# A helical minibinder against a PadR family regulator

The starting design was a 67-residue minibinder that sat with its third helix against the target, a DNA-binding PadR family transcriptional regulator from Microbacteriaceae.

Target sequence: MADNEMREPTFLVLAALADGPKHGYALIGEAETLSGGRVRLAVGTLYAALQRLAEQGLVREHGTEVVDGRHRRYHELTDAGAQALEAEAARLEQNAREARVRLGRRSRPASALRADQGGLGSGASRLRVRTAGAAS

Starting binder: MSLEELFDRLWERVVERVGKGSLEEFLKAASEILREENGDLDPEEYTPLRPDFMDYVIDKYKEYAAQ

The predicted pose of the binder on its target:
Amino acid sequence: MADNEMREPTFLVLAALADGPKHGYALIGEAETLSGGRVRLAVGTLYAALQRLAEQGLVREHGTEVVDGRHRRYHELTDAGAQALEAEAARLEQNAREARVRLGRRSRPASALRADQGGLGSGASRLRVRTAGAAS
Amino acid sequence: MSLEELFDRLWERVVERVGKGSLEEFLKAASEILREENGDLDPEEYTPLRPDFMDYVIDKYKEYAAQ
Repeated sequence: MADNEMREPTFLVLAALADGPKHGYALIGEAETLSGGRVRLAVGTLYAALQRLAEQGLVREHGTEVVDGRHRRYHELTDAGAQALEAEAARLEQNAREARVRLGRRSRPASALRADQGGLGSGASRLRVRTAGAAS
Repeated sequence: MSLEELFDRLWERVVERVGKGSLEEFLKAASEILREENGDLDPEEYTPLRPDFMDYVIDKYKEYAAQ
């Protein structure tokens, strides 16, 4: 059974739809912009994501437009899609905040902390160091 | 050749590759066929055409699956 974890391409598609309906061409460009150039969705990846999101009720067809004799399909978030996007954004924000808190402790060495406390000389407690990745 | 004729030709290749299958399988095959039309490159130069073909495939699949 798959995890409830949202993959980054899926997150970017939902995020690209957050401010209004878009067709596939615009979604590719928006996902690249939102990711700072890191993610360029192949058209197959994009449409597979849209299909799965529609099956999950997170995205729906907003309508179609004929442009130069071609049908262009517009997609939009459902209320459930917006809620899923908000929940994932909150989760990512919490993870990022926690990581930065821990990095901040790294840049304040224990000796500086002892100086602030008037010389109580407890060495930094040896924290048990765990290898990263045990919980991904 | 017209765009409609091109899309119809590409659609025939999608059907040939997948046969009976899900929309997801059809869309995957369509994207593979689009890449093959440009050789080993995946350039942005056909960006509007690529999503337009995918939208065409969705419409054609609905007719095809209803048979």

Binder P51, M54 and I58 covered a largely hydrophobic patch around target Y25, V43 and Y47. Beside them, binder D52, D55 and D59 faced a basic strand carrying target R70, R72 and R73. All structures and outcomes here came from computation, and none from experiment.

## The central patch and its flanks

The first design, M54R, ranked far lower than the start and could not be placed confidently on the target. The methionine had rested on target V43 and Y47, where a charged side chain would probably be costly to bury.

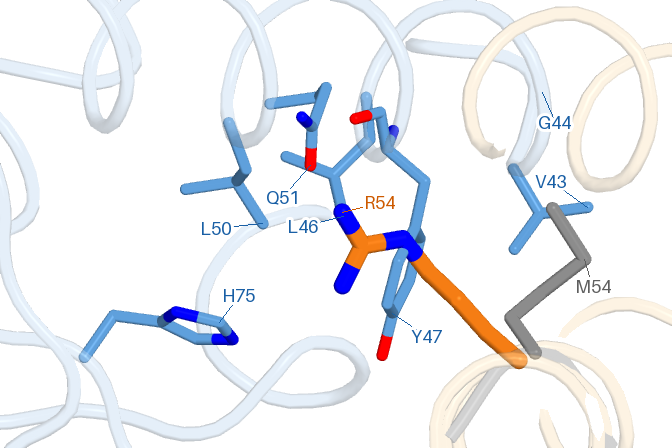
M54R overlaid on the earlier pose near target V43 and Y47, with the old side chain gray, the new one orange and target residues blue. Only one of the repeated predictions is pictured each time, with dashes for its possible hydrogen bonds; the discussion ignores those that don't recur across predictions.

L23Q with K62R gave a better predicted binder, which became the running best. In the binder's second helix, L23 had packed against target Q51, which the glutamine only grazed. Binder R62 stayed near the positive target R73 but added a salt bridge to target E61. Either replacement could have contributed.

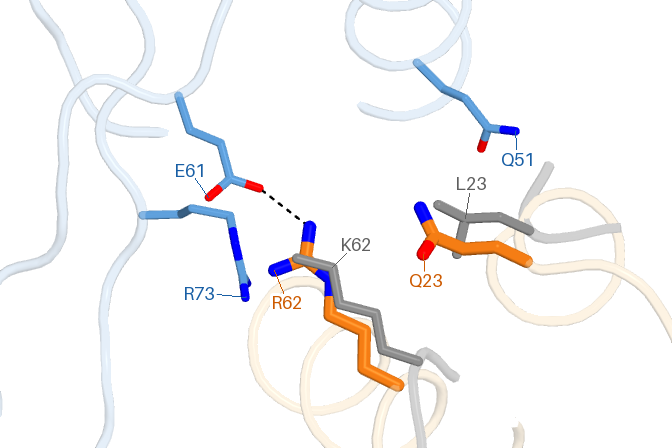
K62R and L23Q with target Q51, E61 and R73.

With L3M, E4N and R62Y, the next design ranked far below the running best. No reliable pose emerged. Binder L3 had leaned on target R70, while binder E4 had no steady partner. Tyrosine could not keep the salt bridge to target E61, though its share of the loss was unclear.

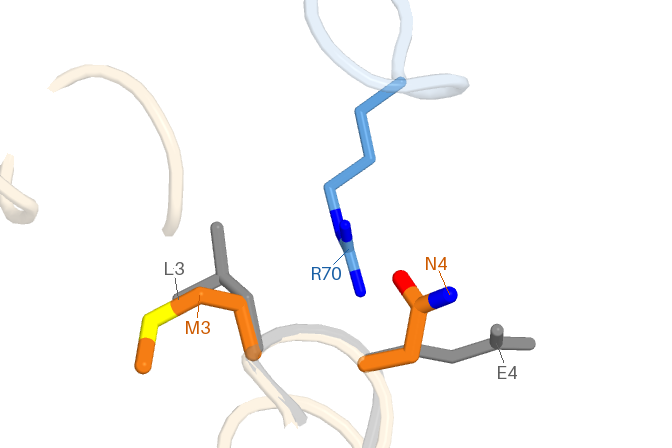
L3M and E4N overlaid on the earlier pose beside target R70.

S31R with P51W was inferior by the score, and the binder sat differently. Its proline had nestled among target G24, Y25, I28, V43 and Y47, whereas the tryptophan lay against target R70 and R73. Binder position 31 went from brushing target V43 and G44 to a salt bridge with target D68. Perhaps the indole was too large for the original site.

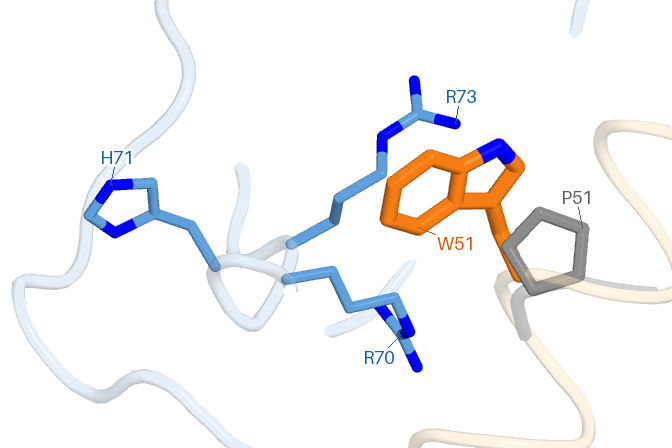
P51W with target R70, H71 and R73, the old binder overlaid on the new pose.

M54F alone made a far poorer predicted binder. The methionine's packing against target V43 and Y47 gave way to an uncertain pose, suggesting that this version of the binder could not accommodate a rigid ring there.

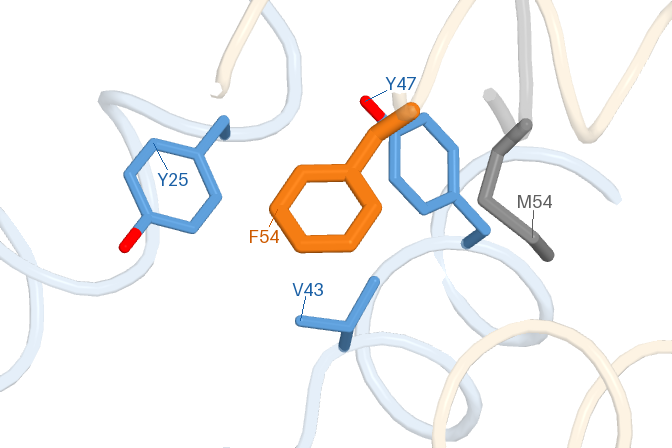
M54F with target Y25, V43 and Y47.

K20D, in a binder loop, ranked far lower and left no trustworthy pose. The replacement reversed a charge, but the lysine had had no steady target partner, so the contacts did not explain the drop.

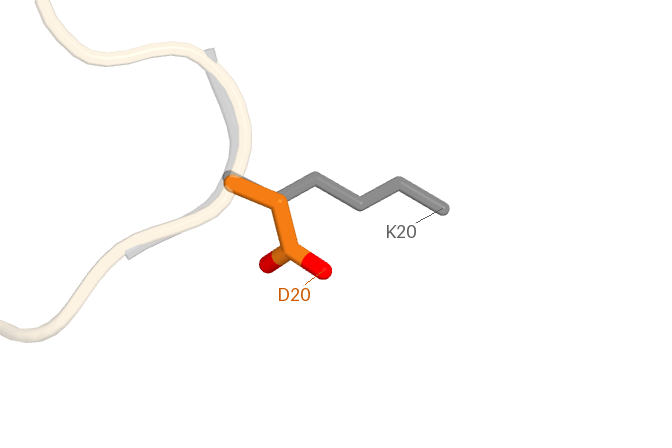
K20D overlaid on the earlier pose, with no target residue near enough to draw.

## The front of the third helix and the rim

The design combining P48R, R50E and P51A ranked higher and became the running best. Binder position 48 still touched target Y25, although its arginine now lay near target R70 and R72, and position 50 still touched target V43. Binder A51 covered less than the proline had, keeping target Y25 and a backbone hydrogen bond to target Y47.

Elsewhere, binder E44 gained packing and a hydrogen bond with target Y25, plus a salt bridge to target R40, while binder M54 lost target V43. Removing two prolines may have let the helix settle differently, but no single replacement could be credited.

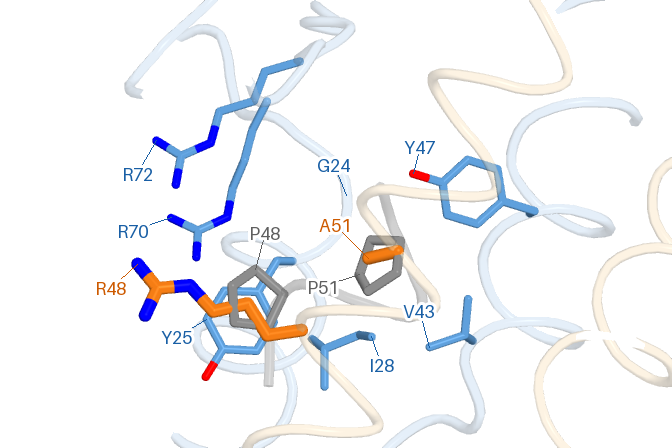
P51A and P48R with target Y25, Y47, R70 and R72.

Q23L, restoring the original leucine, was inferior by the score, so the glutamine stayed. Both side chains merely grazed target Q51, and binder D52 and D55 even gained salt bridges, so the contacts offered little explanation. A polar residue may simply suit this rim position.

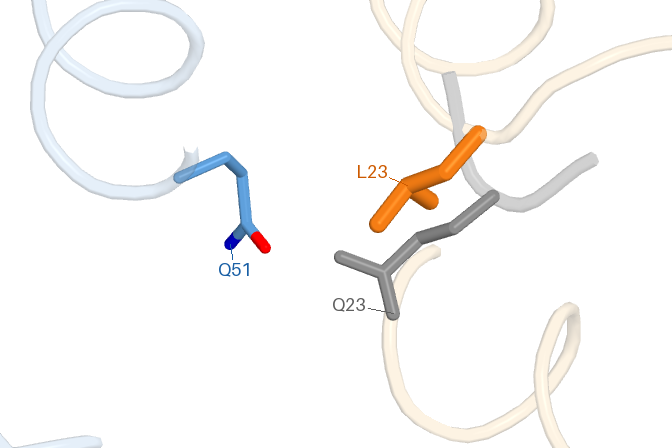
Q23L beside target Q51.

E4R, E24R and A51Y together ranked far lower, with no dependable pose. The two glutamates had only brushed target G69 and Q51, while the alanine had sat against target Y25. Added bulk there, or added positive charge near an arginine-rich surface, could have been responsible.

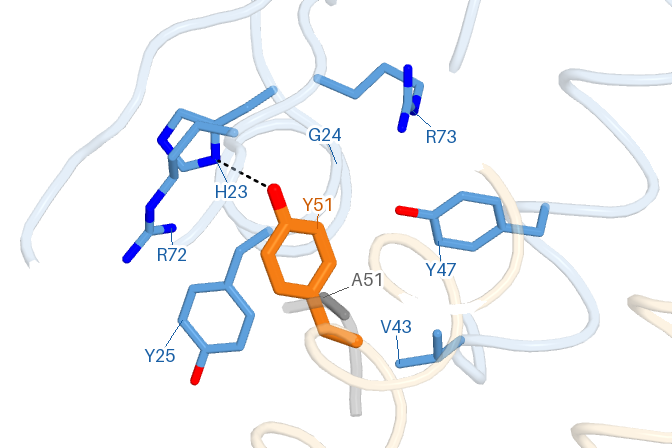
A51Y with target G24, Y25, Y47 and R72.

A design carrying L3F, E50T and A51Q was a much poorer predicted binder. Binder position 3 lost target R70, although the threonine added contact with target Y25 and the glutamine hydrogen-bonded to target R72. The pose shifted, and binder E44 lost target Y25 and R40, which the new contacts apparently did not repay.

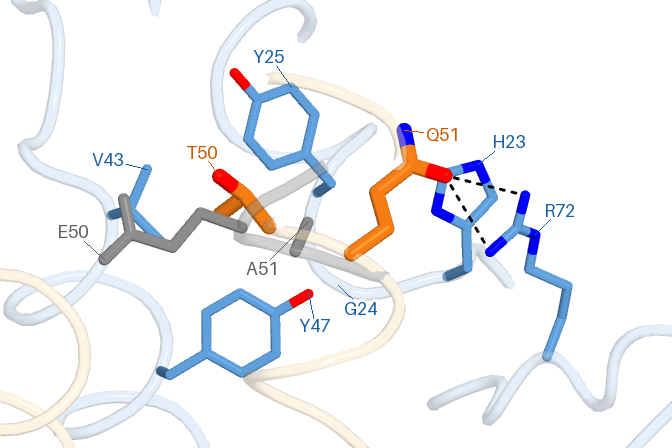
A51Q and E50T with target Y25, V43 and R72.

## Along the basic strand

The replacements E24S, E50W and D52E were together far inferior by the score, and the binder's placement became uncertain. Binder E24 had grazed target Q51, E50 had touched target V43, and D52 had formed a salt bridge with target R70. The bulky tryptophan or the longer acid may have fitted poorly.

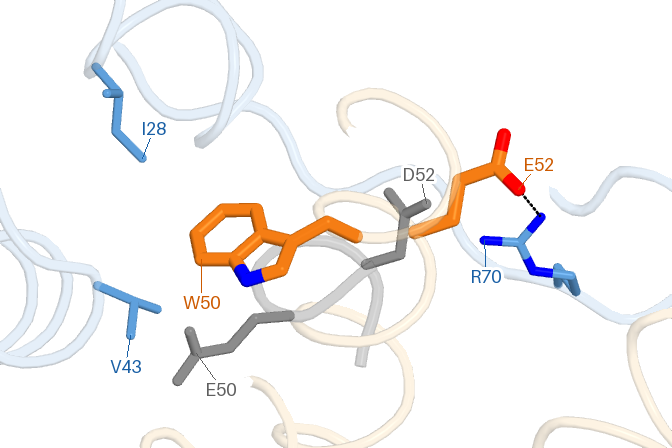
D52E and E50W with target I28, V43 and R70.

Next came E4D, T47I and R62Y, which ranked far lower. Binder I47 touched target Y25 and I28, as the threonine had. Binder D4 took over the salt bridge to target R70, and binder D52 switched to target R72. The tyrosine lost the bridge to target E61, a plausible cost, since both designs containing R62Y fell sharply.

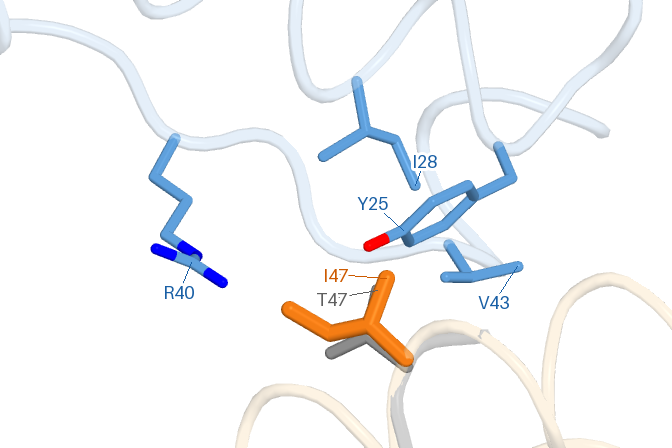
T47I with target Y25, I28, R40 and V43.

Combining L3W, E50W and D52Q produced a far poorer predicted binder without a credible pose. Binder L3 and D52 had both held target R70, and a neutral glutamine could not keep the salt bridge. Either tryptophan might also have crowded the interface.

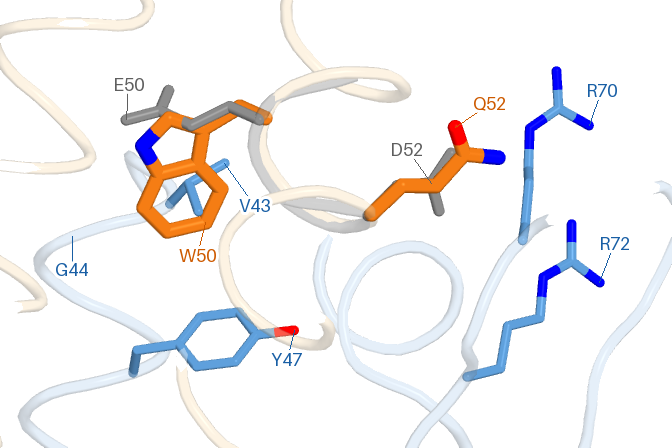
E50W and D52Q overlaid on the earlier pose near target V43, R70 and R72.

The design with E4D, A51L and D59A ranked far lower. Binder L51 touched more than the alanine had, spanning target G24, Y25, I28, V43 and Y47. However, binder position 59 lost its salt bridge to target R73, binder E44 lost target R40, and position 4 no longer brushed target G69. Broader packing apparently did not compensate.

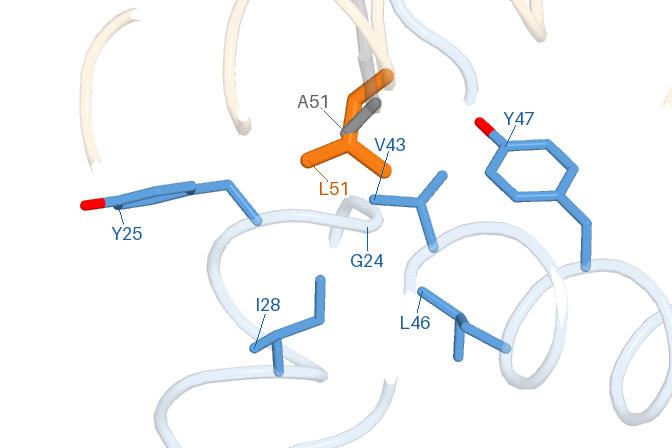
A51L with target G24, Y25, I28, V43 and Y47.

R48E scored about level with the running best and was not kept. The glutamate still touched target Y25 and turned a like-charge approach to target R70 into a salt bridge, while binder E44 lost its packing against target Y25. Charge at position 48 seemed to matter little, perhaps because water screened it.

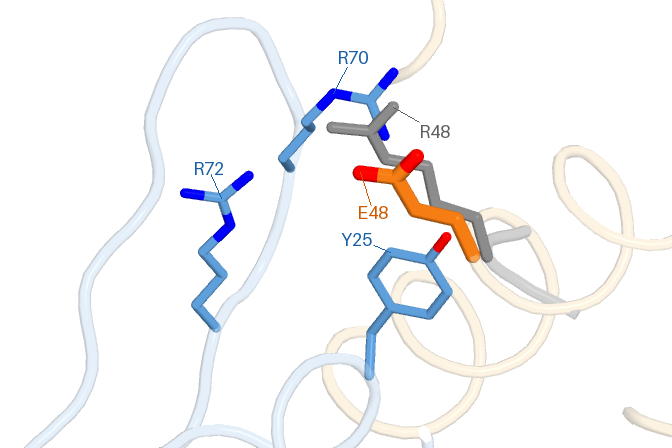
R48E with target Y25, R70 and R72.

## Around target Y47

M54F, tried on the current running best, was superior by the score and was carried forward. The methionine had been touching only target Y47, whereas the ring also reached target V43 and G44. Binder E44 lost its packing against target Y25.

The same replacement had ranked far lower earlier, in a binder differing only at positions 48, 50 and 51. Those intervening replacements had plausibly opened a space that phenylalanine could fill.

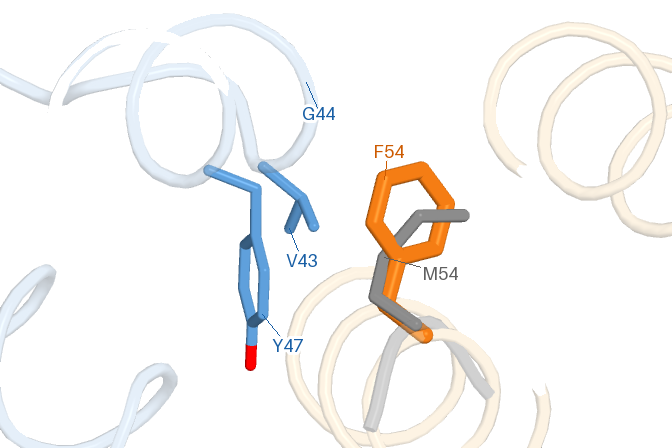
M54F with target V43, G44 and Y47.

D55Q with R62K made a far poorer predicted binder. The lysine kept the salt bridge to target E61. Binder D55 had hydrogen-bonded to target Y47 and the backbone of target R73, and the glutamine traded both bonds for one to target H75. That trade seemed the likelier cause, though it was not tested alone.

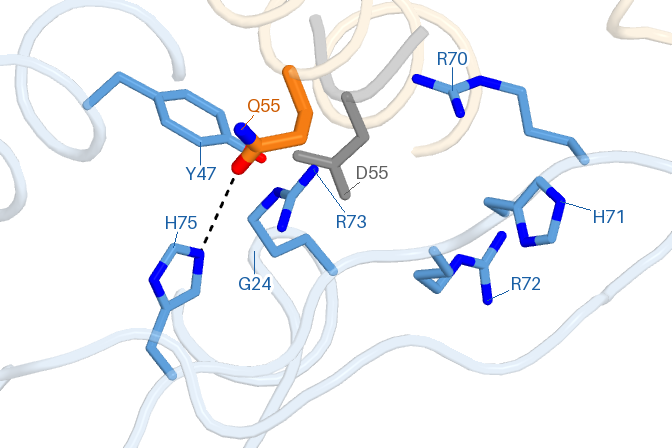
D55Q with target Y47, R73 and H75.

A51K ranked far lower and yielded no convincing pose. Where the alanine had fitted against target Y25, a long, positive side chain probably met both crowding and repulsion from nearby target arginines.

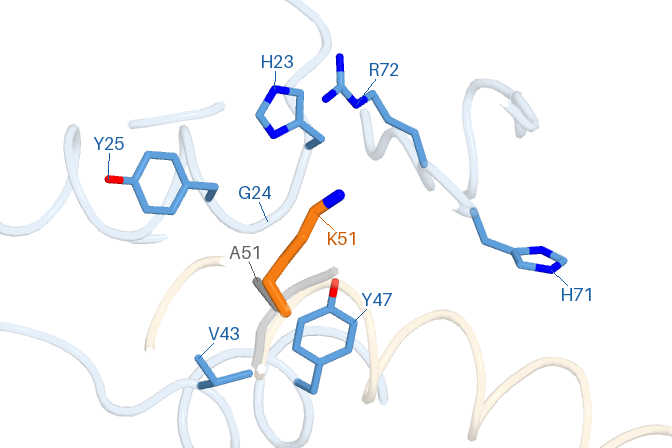
A51K with target Y25, Y47 and R72.

## The whole interface

The best design overall carried L23Q, P48R, R50E, P51A, M54F and K62R. It ranked far higher than the start, and its interface was predicted with confidence.

Final binder: MSLEELFDRLWERVVERVGKGSQEEFLKAASEILREENGDLDPEEYTRLEADFFDYVIDKYREYAAQ

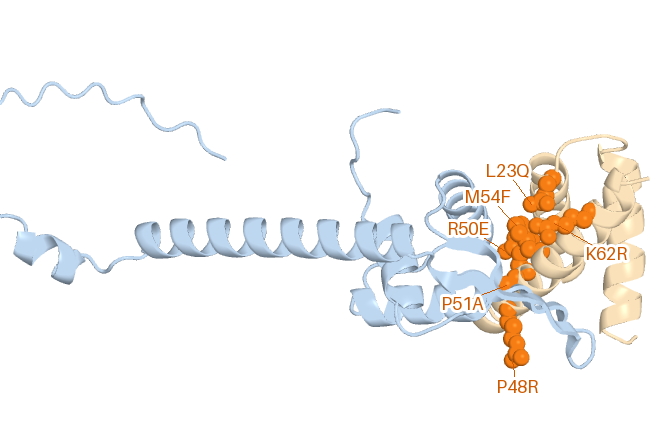
The final complex, with the target pale blue, the binder pale orange and side chains that differ from the start as orange spheres.

The predictions favored a third helix that combined hydrophobic packing with well-placed acids. Binder F54 and I58 covered target Y47, with phenylalanine favored only after the front of the helix had changed. Binder D52 and D59 paired with target R70 and R73, and binder D55 hydrogen-bonded to both target Y47 and the strand's backbone. At either end, binder E44 and R62 met target R40 and E61.

The predictions also preferred a small residue at binder position 51 and glutamine over leucine at 23, while 48 accepted either charge. They argued against arginine at 54, aspartate at 20 and lysine at 51. On the less direct evidence of combined replacements, they also disfavored other large residues at 51, tryptophan at 50, tyrosine at 62, and giving up any of the three aspartates facing the basic strand.